Student: The target is the bacterial dehydratase FabZ: MDVNDIKKLIPHRYPFLFVDRVVELEPGKRIKAIKNLSANEEFFQGHFPQKPIMPGVLMIEALAQSACILSKMSPGFEPEEGREYFLVGTTDVKWRRQVVPGDTLVLETQLVKKKRQLLIIQGTATVNGELAASAIINAAEVEV

The starting nanobody, numbered sequentially along its chain, is: EVQLVESGGGLVQAGGSLRLSCVASGISLSNKVTAWYRQPPGNERDWVATINIDVGVIADSVKGRFTVSRDNAKNTLYLQMNSLEPEDTATYYCWDGSKKIWGQGTLVTVSS

Backbone model:
């Protein structure tokens, strides 16, 4: 699943689209995706001018976007017509290493629970097999 | 009245091809998540393929051999099955996520 397919499924666009490719997807269960970090990422200008480091909160956003793709490909988990999933909370957030230009961020999320319009997702982001971030992500359907 | 009707099953030799169709009536398949499942004899129903818009995902066990597509003008979901193997023998079902309904199924038998 390439970026052109991803853009059909989720509304996020440059400079706030953080998933380049989906490499594995099991509907109703899990997704594995990637984000390549280049020196050209818009957020490196401000974070930080002297040393480019991916903001930890954007790793969580990338995990959330991956979970949104999973929901859009999972029968019975997609949002109702006219609605989208919005990030409404995170828990157990951990950051374990910096992510820098030249890194490939591997994004793995799995559905833990769905209850009505609420999704609970477990996510991990790794670089070369090393944990960069992990979180439990809560997303809710919101009318758009 | 909502119905999903599968067709295109039958007996085929190993290495052969079949194209399954699922025609929907009473609902539109466009802009919905729709899927193919299969139930091998004496086994549970397994996921085969899912499509949303024109973005398809195929189960690893049949990746590179099966393709999912949809013709919105005909309100029809397709499963193209190539390089069929005896373990692909199953009843194939389509599934509509919006109404949470199954089709009747179409039997595929792959002989060696």
């Amino acid at each position: 699943m390439d970026v052109n397919d991803i853009k059909k499924l989720i509304p996020h666009r440059y400079p706030f689209l953080f998933v380049d490719r989906v490499v594995e997807l099991e509907p109703g269960k899990r997704i594995k995706a990637i984000k390549n970090l280049s020196a050209n990422e818009e957020f490196f200008q401000g974070h930080f001018p002297q040393k480019p480091i991916m903001p930890g909160v954007l790793m969580i956003e990338a995990l959330a976007q991956s979970a949104c793709i999973l929901s859009k490909m999972s029968p019975g988990f997609e949002p109702e017509e006219g609605r989208e999933y919005f990030l409404v909370g995170t828990t157990d957030v951990k950051w374990r290493r910096q992510v820098v230009p030249g890194d490939t961020l591997v994004l793995e999320t799995q559905l833990v629970k769905k209850k009505r319009q609420l999704l609970i997702i477990q996510g991990t982001a790794t670089v070369n097999g090393e944990l960069a971030a992990s979180a439990i992500i809560n997303a809710a359907e919101v009318e758009v | 009245e909502v119905q999903l009707v599968e067709s295109g099953g039958g007996l085929v030799q190993a290495g052969g091809s079949l194209r399954l169709s699922c025609v929907a009536s009473g609902i539109s398949l466009s802009n919905k998540v729709t899927a193919w499942y299969r139930q091998p004899p004496g086994n549970e129903r397994d996921w085969v393929a899912t499509i949303n818009i024109d973005v398809g995902v195929i189960a690893d066990s049949v990746k590179g051999r099966f393709t999912v597509s949809r013709d919105n003008a005909k309100n029809t979901l397709y499963l193209q099955m190539n390089s069929l193997e005896p373990e692909d023998t199953a009843t194939y079902y389509c599934w509509d996520g919006s109404k949470k309904i199954w089709g009747q199924g179409t039997l595929v038998t792959v002989s060696s």

Tutor: Nothing here is measured in a lab; structures and outcomes alike are computed predictions.

Student: The first step changes the binder's Asn52 to Tyr and Lys100 to Glu. What happens?

Tutor: The pair is predicted to be severely damaging, with no reliable placement on the target. Asn52, in CDR2, normally touches the target's Leu9 and hydrogen-bonds to its Lys72 backbone, while Lys100 in CDR3 only grazes its Gly76. Tyrosine may be too long to keep that bond, though either substitution could be responsible.

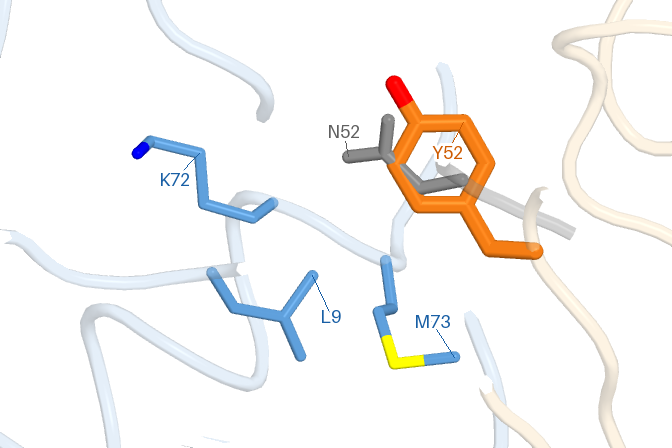
Asn52 to Tyr near the target's Leu9, Lys72 and Met73, with the old side chain gray, the new one orange and target residues blue. Each close-up shows one of several predicted models, with close polar atoms joined by dashes; the text counts only contacts that most of the models share.

Student: Back on the starting baseline, what about Thr50 to Asp, Asp54 to Trp and Gly97 to Leu?

Tutor: This variant is predicted to bind far more weakly, and its position is uncertain. It puts a charge where Thr50 meets the target's nonpolar Met73 and Pro75, removes Asp54's salt bridge to the target's Lys8, and adds bulk in CDR3. Any of these might contribute.

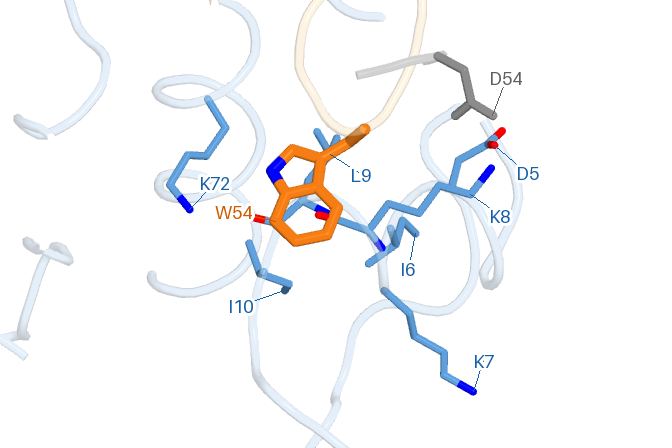
Asp54 to Trp, overlaid on the baseline pose, near the target's Asp5, Lys8 and Leu9.

Student: And Val55 to Arg alone?

Tutor: That is predicted to be very damaging, leaving no dependable model of the complex. Val55, in CDR2, nestles among the target's Met1, Asp5, Lys8, Leu9 and Met73. A long, charged side chain probably fits poorly in this largely greasy spot.

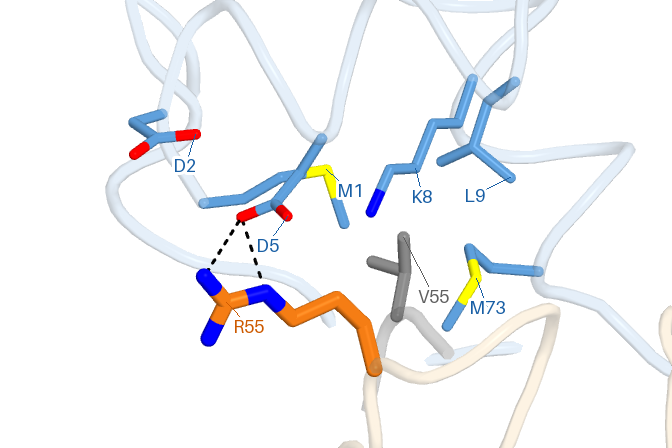
Val55 to Arg among the target's Met1, Asp5, Lys8, Leu9 and Met73.

Student: Suppose we change Ile53 to Leu, Asp54 to Arg and Val55 to Pro.

Tutor: Much weaker binding is predicted, without a clear docking position. All three original residues touch the target's Lys8. Arginine could repel that lysine and proline could distort the loop, but their effects can't be separated.

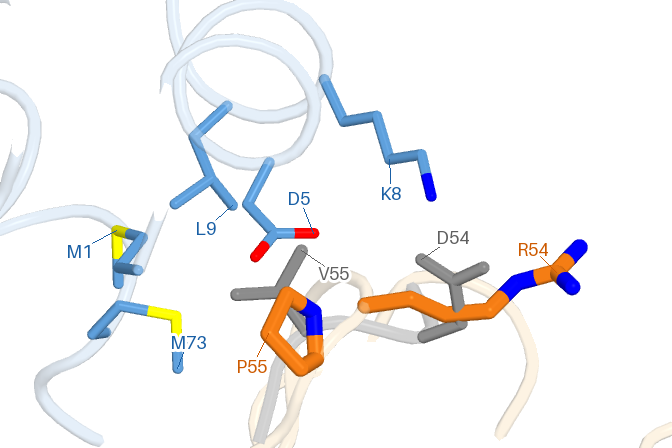
Val55 to Pro and Asp54 to Arg, overlaid on the baseline pose, near the target's Asp5, Lys8 and Leu9.

Student: How do Val33 to Leu, Thr34 to Asn and Gly97 to Asp fare?

Tutor: Together they are predicted to be advantageous, and they become the baseline. In CDR1, Val33 touched the target's Pro75 and Glu78, whereas Leu33 lies along its Met73, Ser74 and Pro75. Gly97 made little contact, but Asp97 rests on the target's Pro75 and hydrogen-bonds to its Gly76 backbone, despite the like charge of its Glu78 nearby.

Position 34 makes no lasting contact either way. The binder's Asn52 gains a hydrogen bond to the target's Glu78, while Thr50 loses touch with Pro75 there. A closer fit to this target loop may explain the gain, though no single substitution can claim it.

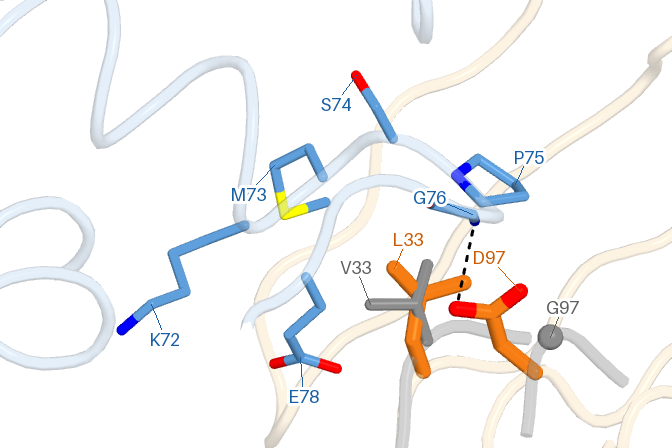
Val33 to Leu and Gly97 to Asp beside the target's Met73, Ser74, Pro75, Gly76 and Glu78.

Student: What does Thr50 to Ile do?

Tutor: The design is predicted to bind more tightly, so Ile50 joins the baseline. Threonine reached only the target's Met73, while isoleucine also reaches its Pro27 and Pro75. The binder's Val57 picks up that Pro27 too. Trading a hydroxyl for hydrocarbon seems to suit this nonpolar patch.

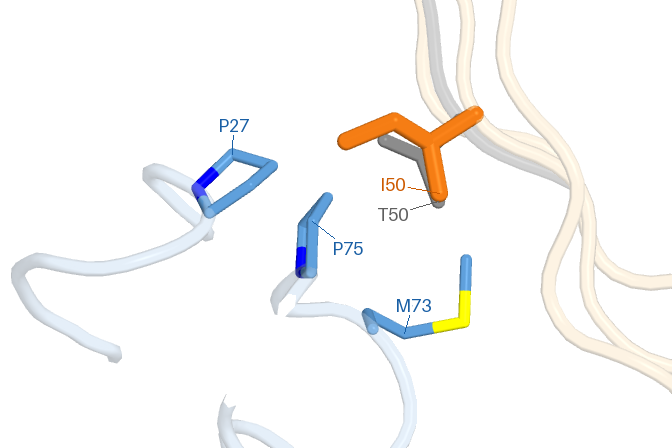
Thr50 to Ile beside the target's Pro27, Met73 and Pro75.

Student: What about Asp97 to Lys with Lys100 to Thr?

Tutor: They are predicted to be damaging. Lys97 forms salt bridges with the target's Glu78 and Glu80, and the binder's Lys32 forms one with its Glu81. Yet the bond to the target's Gly76 disappears, and Leu33 leaves the target's Met73, Ser74 and Pro75. Thr100 has no steady contact. The new charge pairs apparently don't repay the lost fit.

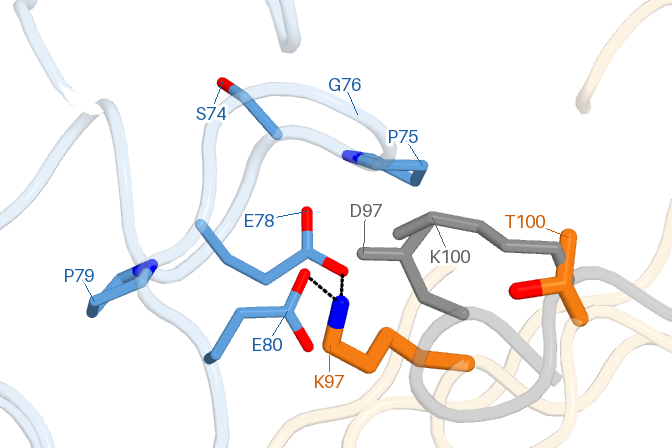
Asp97 to Lys and Lys100 to Thr near the target's Gly76, Glu78 and Glu80.

Student: Next come Leu33 to Glu, Asp54 to Asn and Asp97 to Ser.

Tutor: The prediction is for far weaker binding, with no trustworthy arrangement of the chains. Glu33 brings charge to a mostly nonpolar contact, Asn54 cannot form a salt bridge with the target's Lys8, and Ser97 may not reach its Gly76 backbone. Which matters most is unresolved.

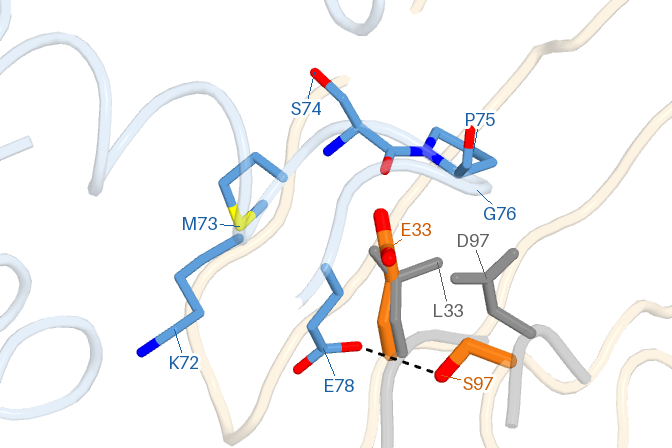
Leu33 to Glu and Asp97 to Ser beside the target's Met73, Pro75, Gly76 and Glu78.

Student: Leucine is close to asparagine in size. What about Asn52 to Leu?

Tutor: It is predicted to be highly damaging. Leu52 touches the target's Leu9, Lys72 and Met73, but loses the hydrogen bonds to its Lys72 backbone and Glu78. The binder's Leu33, Ile50 and Val55 also shed contacts. This site seems to need a compact polar group, which would fit the earlier tyrosine result too.

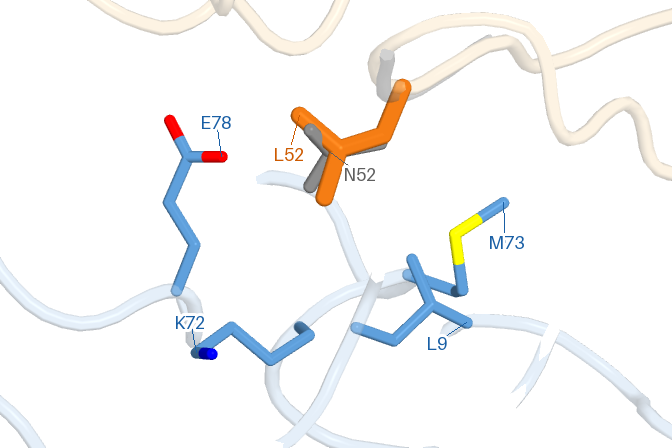
Asn52 to Leu among the target's Leu9, Lys72, Met73 and Glu78.

Student: And Asp97 to Trp?

Tutor: This design is predicted to bind much more weakly. Tryptophan leans on the target's Gly76 and Glu78, but gives up the Gly76 backbone bond and the Pro75 contact. The binder's Lys100 gains a salt bridge to the target's Glu80, which apparently can't compensate.

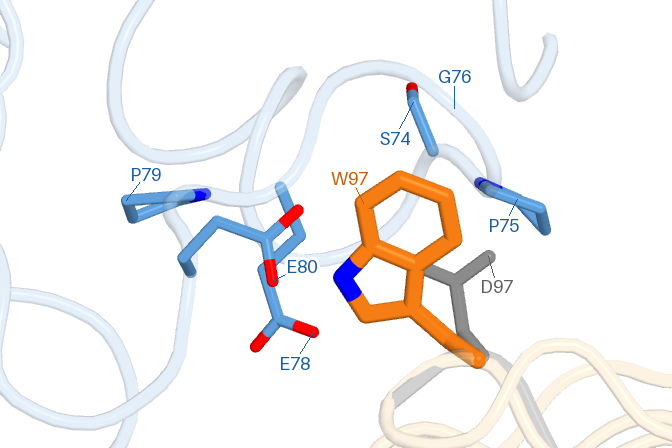
Asp97 to Trp near the target's Pro75, Gly76, Glu78 and Glu80.

Student: What if Ile50 goes back to Thr, along with Ile58 to Glu?

Tutor: Weaker binding is predicted. Thr50 keeps only the target's Met73, and the binder's Val57 loses the target's Pro27. Position 58 has no stable contact before or after. This mirrors the earlier gain from isoleucine, so the reversal probably explains it, though Glu58 may contribute.

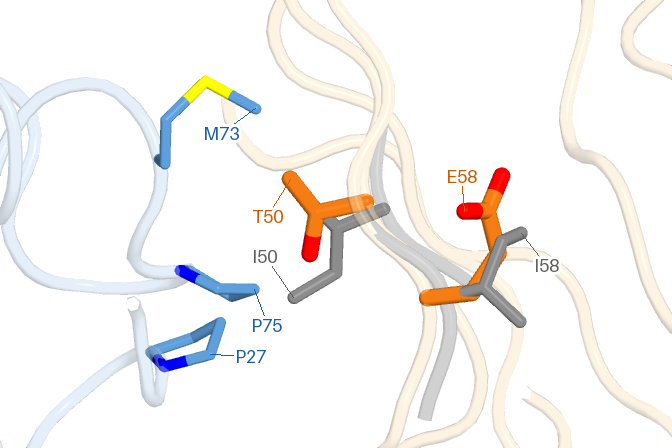
Ile50 to Thr and Ile58 to Glu, shown with the target's Pro27, Met73 and Pro75.

Student: How about Ile50 to Lys and Gly56 to Ile?

Tutor: The combination is predicted to be strongly damaging, and no convincing complex emerges. Lysine would bring a charge into the target's patch of Pro27, Met73 and Pro75. Gly56 only brushes that Met73, and a bulky replacement might strain CDR2, so the cause stays open.

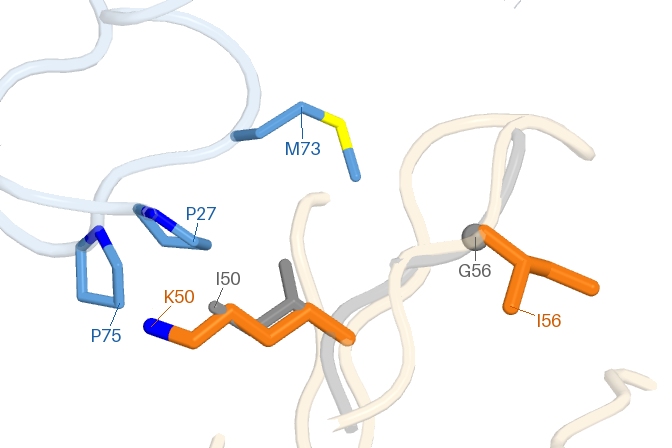
Ile50 to Lys and Gly56 to Ile, shown with the target's Pro27, Met73 and Pro75.

Student: And Ile50 to Val?

Tutor: It is predicted to be tolerated, with essentially no change, and the baseline keeps Ile50. Valine still reaches the target's Pro27, Met73 and Pro75. Since it is shaped much like threonine, nonpolar character seems to matter more here than isoleucine's extra carbon.

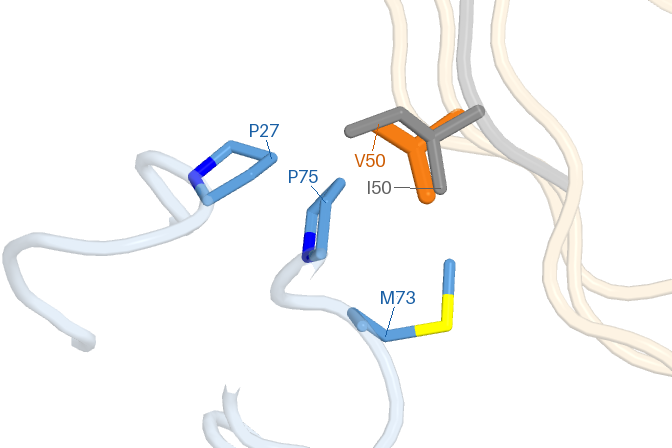
Ile50 to Val beside the target's Pro27, Met73 and Pro75.

Student: What follows from Ile50 to Leu, Asp54 to Tyr and Val55 to Ser?

Tutor: The variant is predicted to bind far more weakly and has no well-defined pose. Tyr54 cannot keep the salt bridge to the target's Lys8, and serine offers little to its Met1, Leu9 and Met73. With those changes present, we can't judge Leu50 by itself.

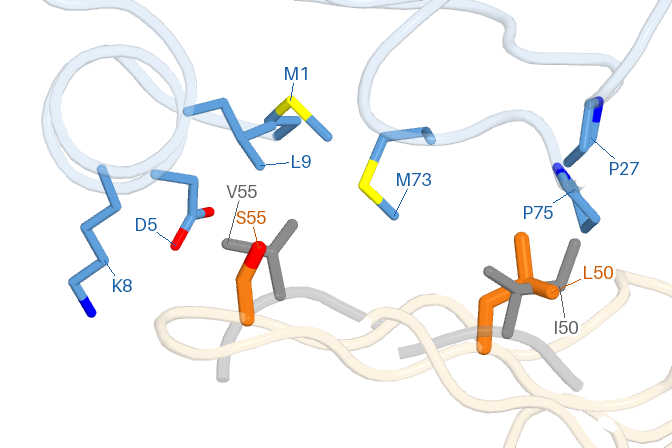
Ile50 to Leu and Val55 to Ser near the target's Met1, Leu9, Pro27, Met73 and Pro75.

Student: What about Asp97 to Ile?

Tutor: That substitution is predicted to be very damaging. Isoleucine touches only the target's Glu78, losing its Pro75 and the bond to its Gly76. The binder's Asn52 also loses its hydrogen bond to that glutamate. As with lysine and tryptophan, removing the charge repulsion seems to be worth less than aspartate's hold on the backbone.

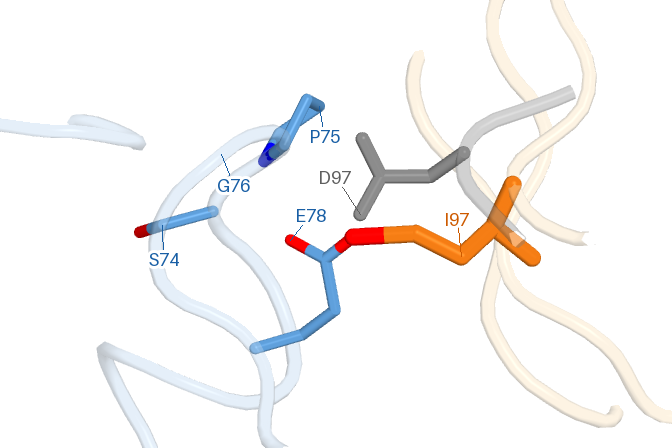
Asp97 to Ile beside the target's Pro75, Gly76 and Glu78.

Student: And Leu33 to Ile with Gly56 to Thr?

Tutor: Tighter binding is predicted, and both enter the baseline. Ile33 keeps the target's Met73, Ser74 and Pro75, adds its Lys72 and Glu78, and makes a backbone hydrogen bond to that glutamate. Thr56, like glycine, only skims the target's Met73. The contacts point toward Ile33, but neither substitution is tested alone.

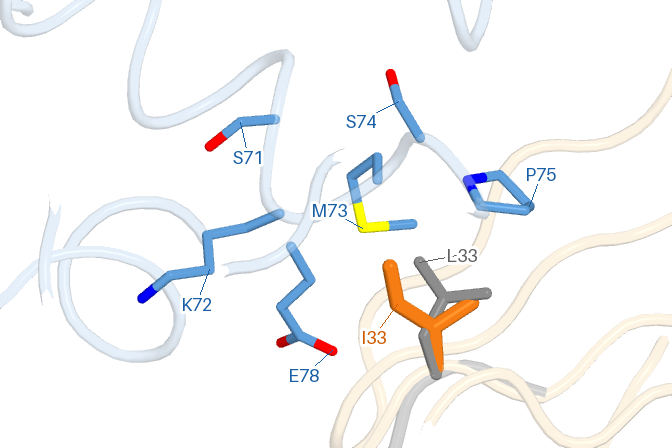
Leu33 to Ile beside the target's Lys72, Met73, Ser74, Pro75 and Glu78.

Student: What do Lys32 to Asn and Val55 to Asn do?

Tutor: They are predicted to be severely damaging. Asn32 loses lysine's faint contacts with the target's Glu78, Pro79 and Glu81. Asn55 gains a hydrogen bond to the target's Asp5 backbone but leaves its Lys8. The binder's Ile50 and Val57 both lose the target's Met73, and Ile33 loses its backbone bond. A polar residue at 55 may unsettle the nonpolar cluster, though Asn32 could share the blame.

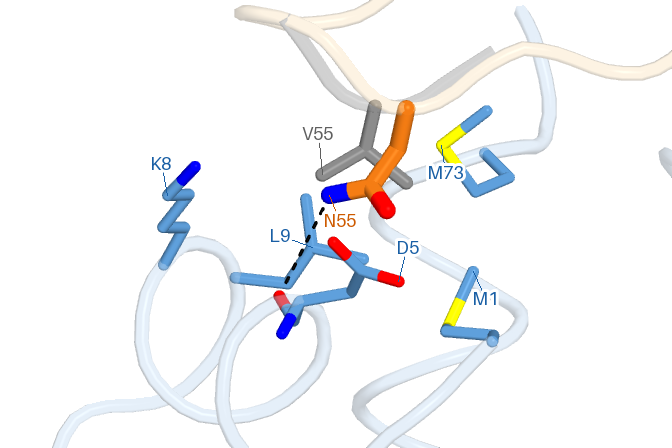
Val55 to Asn among the target's Met1, Asp5, Lys8, Leu9 and Met73.

Student: Which design comes out best overall?

Tutor: The one carrying Val33 to Ile, Thr34 to Asn, Thr50 to Ile, Gly56 to Thr and Gly97 to Asp. It has a confidently modelled interface and is predicted to bind much more tightly than the start.

Its sequence is: EVQLVESGGGLVQAGGSLRLSCVASGISLSNKINAWYRQPPGNERDWVAIINIDVTVIADSVKGRFTVSRDNAKNTLYLQMNSLEPEDTATYYCWDDSKKIWGQGTLVTVSS

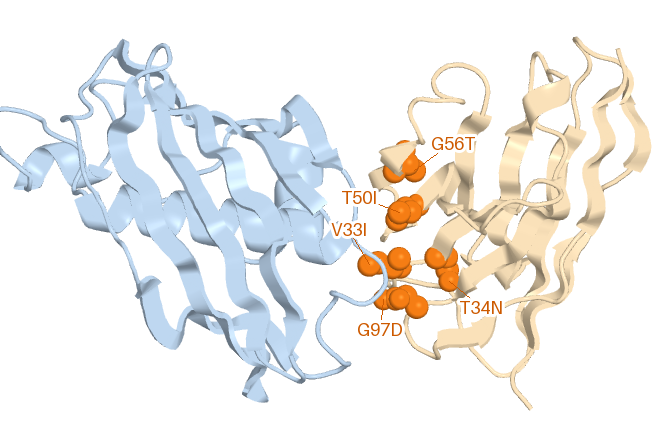
The final complex, with the target pale blue, the binder pale orange and side chains that differ from the start as orange spheres.

Student: So what does this target want from a binder?

Tutor: The predictions favor compact, branched hydrophobic side chains around the target's Met73 and Pro75: isoleucine at binder position 33, isoleucine or valine at 50, and valine at 55, which also reaches the target's Met1 and Leu9. The binder's Trp47 and Val57 help cover the target's Pro27.

They also favor short polar residues that bond to the target's backbone, with Asn52 reaching its Lys72 and Asp97 its Gly76. The binder's Ile53 and Asp54 meet the target's Lys8 and look worth keeping, although neither is changed alone.

What they disfavor is charged or polar side chains in the hydrophobic positions, greasy or bulky replacements at 52 and 97, and salt bridges gained at the cost of a close fit to the target's loop.